# Learning from mutations in a minibinder against RimM

The target is the ribosome maturation factor RimM from Baekduia, possibly one domain of it: MADADPAALQAAGALISVGRIGRAHGLDGSFYVTQPRERVLGGAVALIVDGAEVAIVRHDGTPSRPILRLAGVGSREAIERLRGTDLWMRRADAPPLEQDEWYAEDLIGCRVVDGEVAVGVVAKLLPYPSCDLLEVQRPMAGAKALWVPLISDAVRTVDLEAQLIDVNLAFLGEDA

The starting design is a 75-residue minibinder: QEIKLEDINVEETLELIKEKSPSYYNMLMALFGEDYKEFADELRELIIYFVENYEDEGSPENIRELVREIRELIR

Predicted structure:
Amino acid sequence: MADADPAALQAAGALISVGRIGRAHGLDGSFYVTQPRERVLGGAVALIVDGAEVAIVRHDGTPSRPILRLAGVGSREAIERLRGTDLWMRRADAPPLEQDEWYAEDLIGCRVVDGEVAVGVVAKLLPYPSCDLLEVQRPMAGAKALWVPLISDAVRTVDLEAQLIDVNLAFLGEDA
Amino acid sequence: QEIKLEDINVEETLELIKEKSPSYYNMLMALFGEDYKEFADELRELIIYFVENYEDEGSPENIRELVREIRELIR
Repeated sequence: MADADPAALQAAGALISVGRIGRAHGLDGSFYVTQPRERVLGGAVALIVDGAEVAIVRHDGTPSRPILRLAGVGSREAIERLRGTDLWMRRADAPPLEQDEWYAEDLIGCRVVDGEVAVGVVAKLLPYPSCDLLEVQRPMAGAKALWVPLISDAVRTVDLEAQLIDVNLAFLGEDA
Repeated sequence: QEIKLEDINVEETLELIKEKSPSYYNMLMALFGEDYKEFADELRELIIYFVENYEDEGSPENIRELVREIRELIR
């Protein structure tokens, strides 16, 4: 079902988030991407935007601050109305992930443990310089969320098949 | 408007972060360890990123409050 509804594709895990529409760049409908998934977006030729697949007709800027223009969106007024819209990509169109690289969609919902001790569940993947962060929701009401950097000192294993992530709370100075 | 590196007093800001979000504080200390004084500008850049990117939508209330308090501390 290559033309399936994007919402259905997202629910089935067939779409991944690769950024958001930021500020306009000039007057021709170009815009900065915020929170870009740099490697994935760098090779993209089309995106899913507001449930429709749209070709990329301009790709400039830097990996950390990309500038794009989308087919059919040719004015500053048009792109400003779309500011804040998420940019999606079909997972099948994404390049292979590198070692220690994950999609948010694969990590959200994973159980988090420290060895044998339950810690919580991944609620978000947060962009951050040099590494992404897991936001881990803990089960007790009122418990503060835990931010775990995706680095080898803090994260022992990521097992997507088991949906289980083993973290080192001692490295973070944290308790379960 | 734009936050500059010199606007961040590292010691005061870290104390505030530790008070309001121990997890964020612990994460920063894990990233820099005992060497954070040698990397003060790098730490300032991370704090500025945090303030500029986690102020609103999608951030827990305690994080948004922390961002507001950091902005007040800046001046």

All structures and binding outcomes here are computed, and only experiments could confirm them.

1. Does the E57D, P60Y variant show enhanced predicted affinity over the baseline, which is the starting design? No, diminished. Both residues sit in the binder's loop before helix 4, at the margin of the interface: E57 lies near the target's R20 and P60 near its E135. With D57 and Y60 the model no longer settles on a trustworthy placement, so contacts can't explain the drop. The baseline stays as it was.

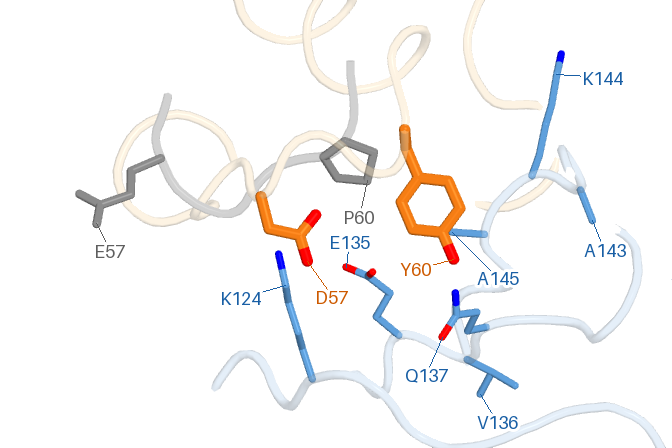
E57D and P60Y near the target's K124, E135 and K144, with the old side chains in gray, the new ones in orange and the target's residues in blue. Only one of the repeated predictions is pictured each time, with dashes for its possible hydrogen bonds; some don't hold up in repeat predictions, and the text doesn't count them.

2. Say whether S23I together with L46Y raises predicted binding. It doesn't; it lowers it by a wide margin. On helix 2, S23's side chain hydrogen-bonds to the backbone of the target's W147 and rests against L146. On helix 3, L46 lies against the target's Y128 and P129. Isoleucine can't make serine's hydrogen bond, which may contribute, but the variant has no reliable modelled placement and the two mutations aren't separated. The baseline stands.

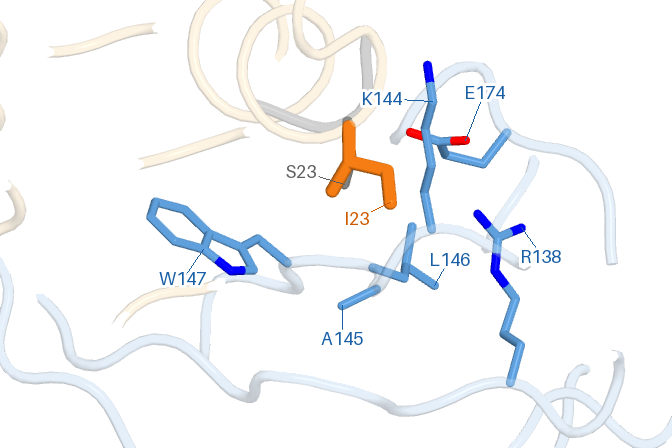
S23I near the target's L146, W147 and E174, with the variant laid onto the earlier design's pose.

3. How is predicted binding affected by M27Y plus A30P? Very negatively. Both positions are on helix 2, where M27 nestles among the target's Y128, L133 and P149, and A30 meets its F171. No dependable placement survives for Y27 or P30. Proline tends to disrupt a helix, so P30 is a plausible culprit, though the pair can't prove it. The baseline is unchanged.

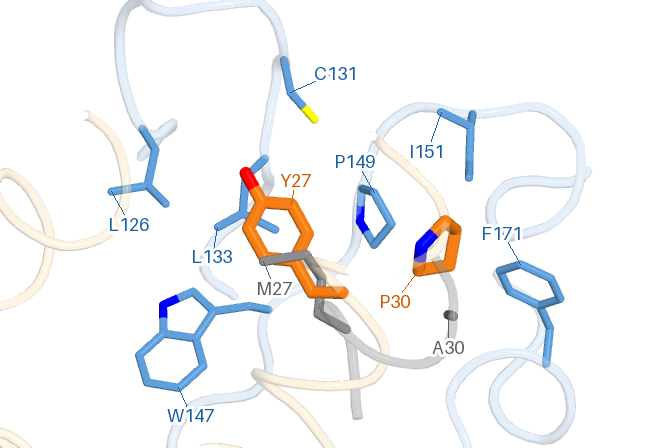
M27Y and A30P near the target's L133, W147, P149 and F171.

4. If L46K and Y54E were the only differences from the baseline, would predicted binding remain the same? Yes, about the same. L46 gives up its contact with the target's P129, while K46 hydrogen-bonds to Y128 and also touches W147. In the loop after helix 3, Y54 had touched the target's L126 and hydrogen-bonded to the backbone of P127; E54 instead forms a salt bridge with K144. The binder sits differently, and new polar contacts may offset the lost ones. The baseline isn't replaced.

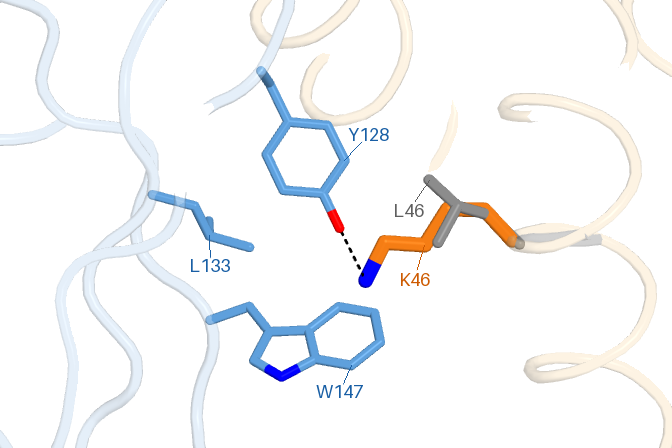
L46K near the target's Y128, L133 and W147, with the old binder laid onto the new pose.

5. Does the N26Y, Y54P variant show enhanced predicted affinity over the baseline? No, diminished. On helix 2, N26 hydrogen-bonds to the target's E174, whereas Y26 lies against P149, I151 and F171. P54 holds no lasting contact, losing tyrosine's touch on L126 and its hydrogen bond to the backbone of P127. Proline has neither an aromatic ring nor a hydroxyl to replace these, a likely part of the loss. The pose also changes, and the baseline stays.

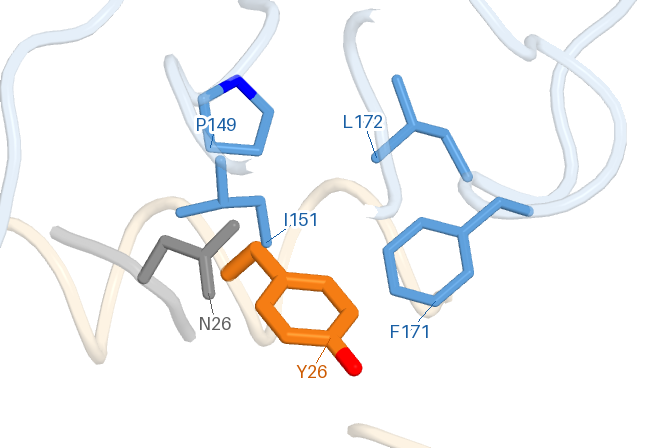
N26Y near the target's P149, I151, F171 and L172, with the old binder laid onto the new pose.

6. Say whether A30D raises predicted binding. It doesn't; it lowers it greatly. This mutation is alone, so the effect belongs to it. A30 on helix 2 sits against the target's F171, and with aspartate the model finds no placement it can trust. A likely reason is that a charged side chain suits an aromatic, apolar neighbour poorly. The baseline remains.

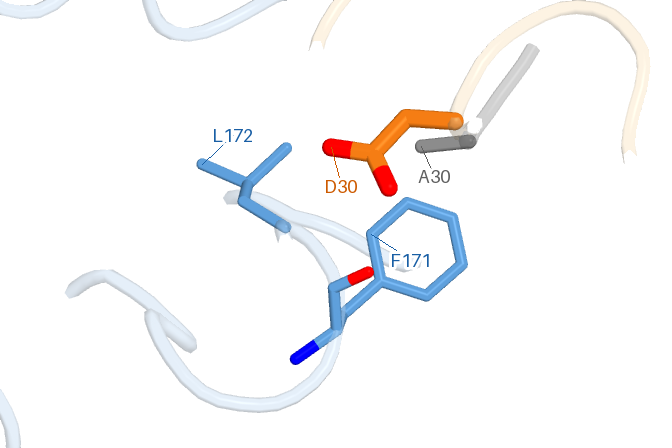
A30D near the target's F171 and L172, with the variant laid onto the earlier design's pose.

7. How is predicted binding affected by M27W with F50Y? Negatively. W27 keeps the target's L133 and P149, adds W147, F171 and L172, and loses Y128. On helix 3, F50 had rested on the target's W147, but Y50 only grazes L172. The binder takes a different pose, perhaps because tryptophan's bulk needs more room. The baseline holds.

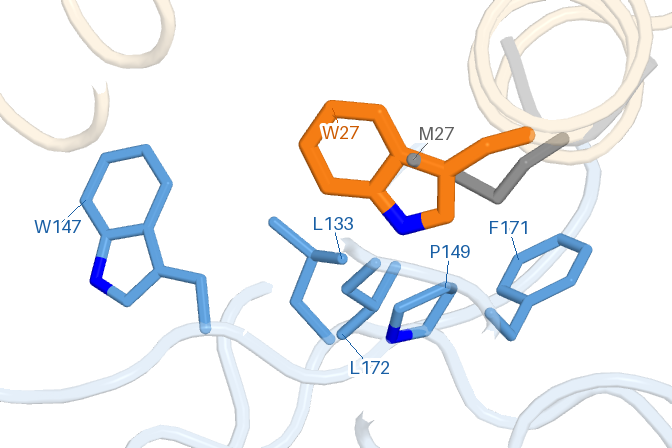
M27W near the target's L133, W147, P149 and F171, with the old binder laid onto the new pose.

8. If F39N and G58S were the only differences from the baseline, would predicted binding remain the same? No, it would increase. Position 39, on helix 3, has no lasting contact with the target before or after. In the loop, the backbone of residue 58 keeps its hydrogen bond to the target's K124. The one gain is the binder's Y49 touching the target's S64, too little to explain the result or to divide the credit. Both mutations carry forward into a new baseline.

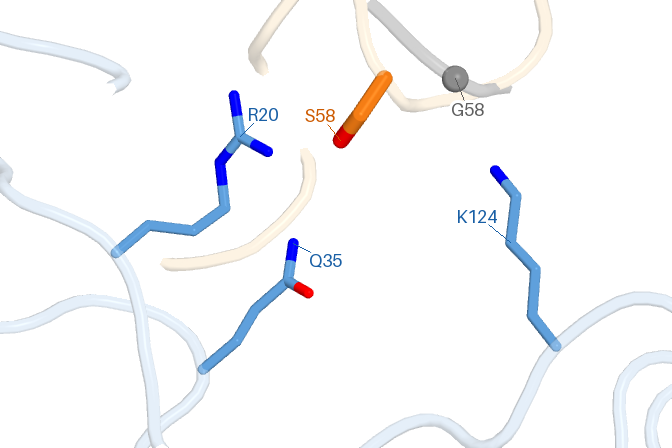
G58S near the target's R20, Q35 and K124.

9. Does the M27V, L46A variant show enhanced predicted affinity over this new baseline? No, diminished. V27 keeps the target's W147 and P149 but gives up Y128 and L133. L46 had touched Y128 and P129, with its backbone hydrogen-bonded to Y128; A46 only grazes W147. Two smaller side chains may leave too little apolar contact, but the pose changes as well. The baseline stays.

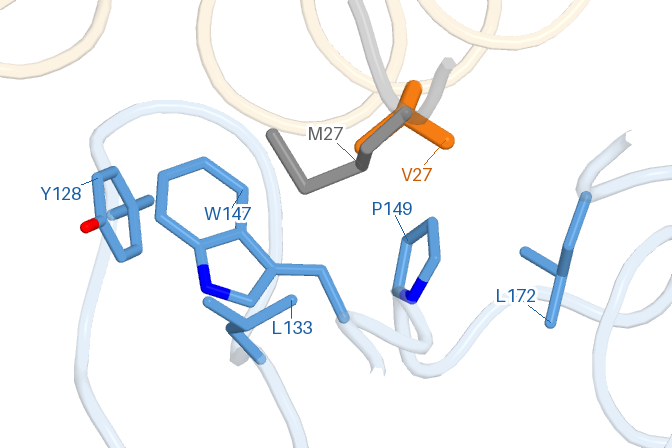
M27V near the target's Y128, L133, W147 and P149.

10. Say whether I47V with Y54W raises predicted binding. It doesn't; it lowers it severely. On helix 3, residue 47 only skims the target's Y128 either way. W54 keeps L126 and gains Y128 and W147, but loses Q35 and the hydrogen bond to the backbone of P127. Tryptophan has no hydroxyl, which may matter more than its extra surface. The baseline stands.

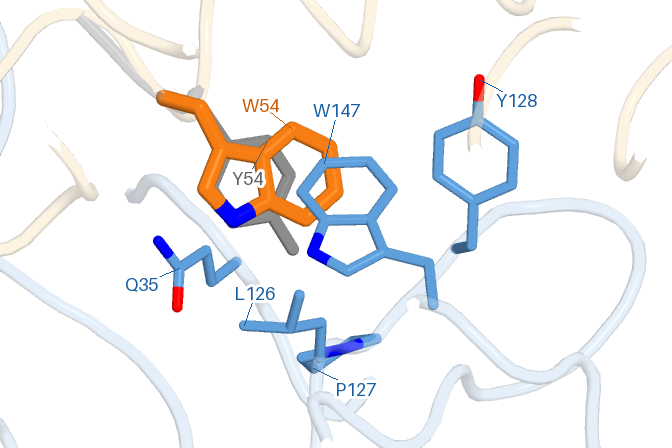
Y54W near the target's Q35, L126, P127 and W147.

11. How is predicted binding affected by E19R and M27H? Very negatively. E19, on helix 1, has no lasting target contact, while M27 lies among the target's Y128, L133, W147 and P149. The variant has no dependable modelled placement. Histidine is more polar than methionine and may fit these mostly apolar neighbours less well, though E19R isn't ruled out. The baseline is kept.

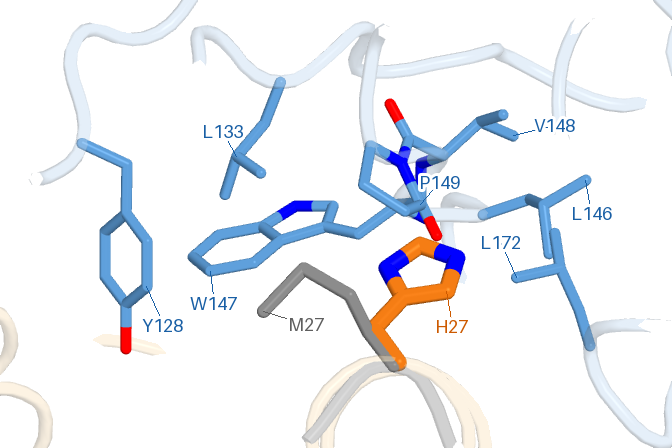
M27H near the target's Y128, L133, W147 and P149, with the variant laid onto the earlier design's pose.

12. If L46A and P60S were the only differences from the baseline, would predicted binding remain the same? No, it would increase. A46 still touches the target's Y128 but loses P129 and the backbone hydrogen bond. S60 no longer grazes K124 or E135. Elsewhere, S58 reaches R20, while N26 loses a hydrogen bond to the backbone of G173 and Y49 leaves S64. These contacts don't account for the gain, and the credit can't be split. Both mutations join the baseline.

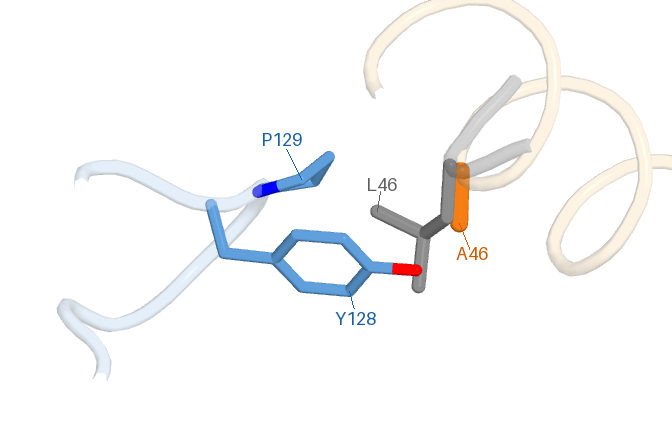
L46A near the target's Y128 and P129.

13. Does the M27V variant show enhanced predicted affinity over the baseline? Yes, enhanced, and this time the mutation is alone. V27 again keeps W147 and P149 and drops Y128 and L133. The binder's L31 now meets Y128 and C131, and N26 hydrogen-bonds to the backbone of L172. Valine's smaller size may let neighbours settle closer. The variant of trial 9 lacked only P60S compared with this one, so that serine seems to help here, although its contacts don't show how. V27 enters the baseline.

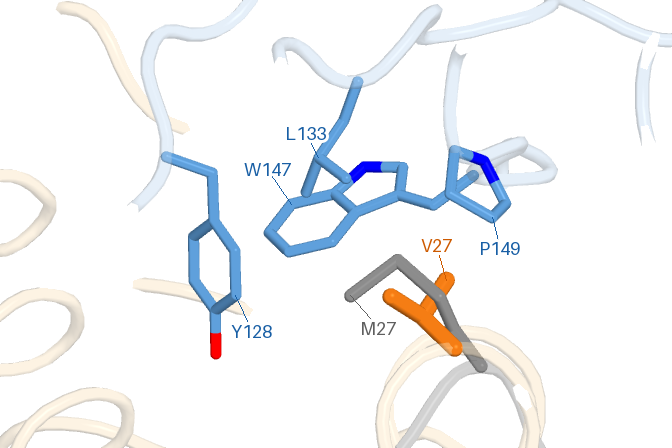
M27V near the target's Y128, L133, W147 and P149.

14. Say whether D56W plus I63V raises predicted binding. It doesn't; it lowers it heavily. In the loop, D56 forms a salt bridge with the target's R20, and W56 finds no lasting partner. On helix 4, V63 still rests on W147 as I63 did. The pose shifts, and the binder's E52 also loses its salt bridge with the target's R65. Replacing an acid beside arginine with a neutral ring is a likely cost. The baseline stays.

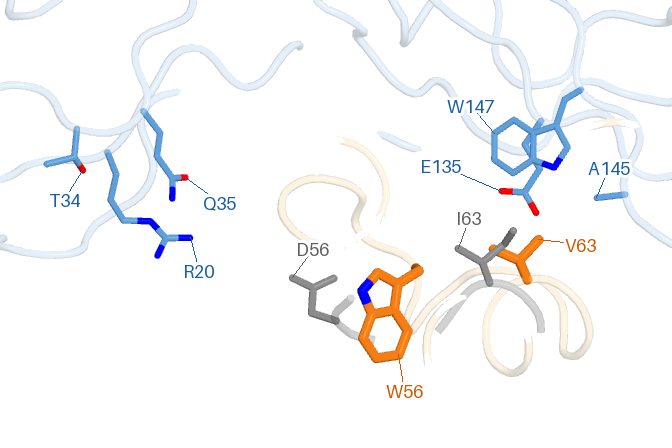
D56W and I63V near the target's R20, T34, Q35 and W147.

15. How is predicted binding affected by E2Q and Y54F? Negatively. E2, near the binder's start, only brushes the target's R65, and Q2 has no lasting contact. F54 keeps L126 and gains W147, but loses Q35 and the hydrogen bond to the backbone of P127. Phenylalanine is tyrosine without the hydroxyl, so that lost bond is a plausible reason. The salt bridges from D56 and E57 to R20 vanish too. The baseline is unchanged.

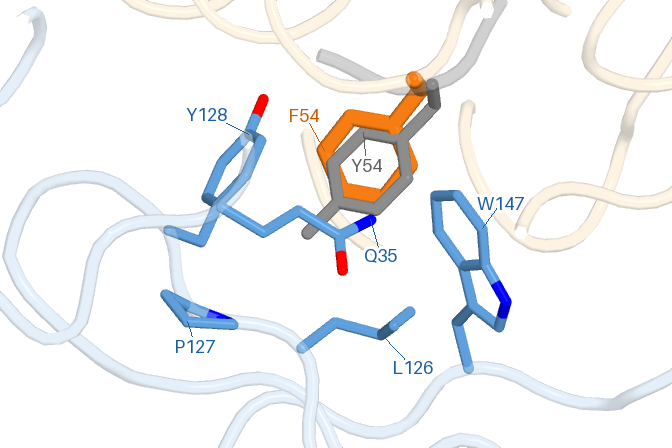
Y54F near the target's Q35, L126, P127 and W147.

The best design overall is the one from trial 13, carrying M27V, F39N, L46A, G58S and P60S, and it is predicted to bind far better than the start: QEIKLEDINVEETLELIKEKSPSYYNVLMALFGEDYKENADELREAIIYFVENYEDESSSENIRELVREIRELIR

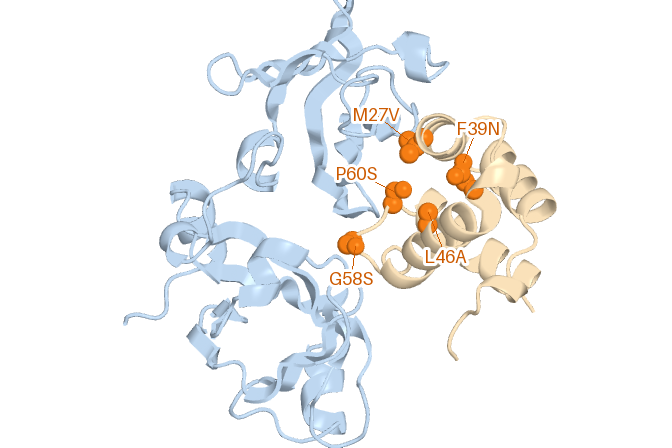
The whole final complex, with the target in pale blue, the binder in pale orange and the side chains that differ from the start as orange spheres.

What does this target want from a binder? The predictions favor a helix 2 with small, well-placed side chains. Position 30 needs a small, uncharged residue against F171: aspartate alone fails badly, and proline fails in a pair. Position 27 favors compact, apolar valine beside W147 and P149. Tyrosine, tryptophan and histidine all fare worse there, though always with a second mutation. S23 and N26 supply hydrogen bonds to the target's backbone, and their bulkier, apolar or aromatic replacements also lose in pairs.

Around Y128, P127 and W147, the aromatic Y24, Y49 and F50 carry much of the contact. Y54 is best kept: phenylalanine, tryptophan and proline come with losses and glutamate with no gain, so both its ring and its hydroxyl seem useful. Position 46 is more forgiving, and alanine works there alongside S60.

The target's arginines R20, R23 and R65 call for acids, supplied by E52, E55, D56 and E57. Avoid trading these away, and avoid adding positive charge nearby; the binder's own R71 already sits close to R23, an untested spot to revisit. Finally, judge mutations in context, since M27V with L46A loses without P60S and wins with it.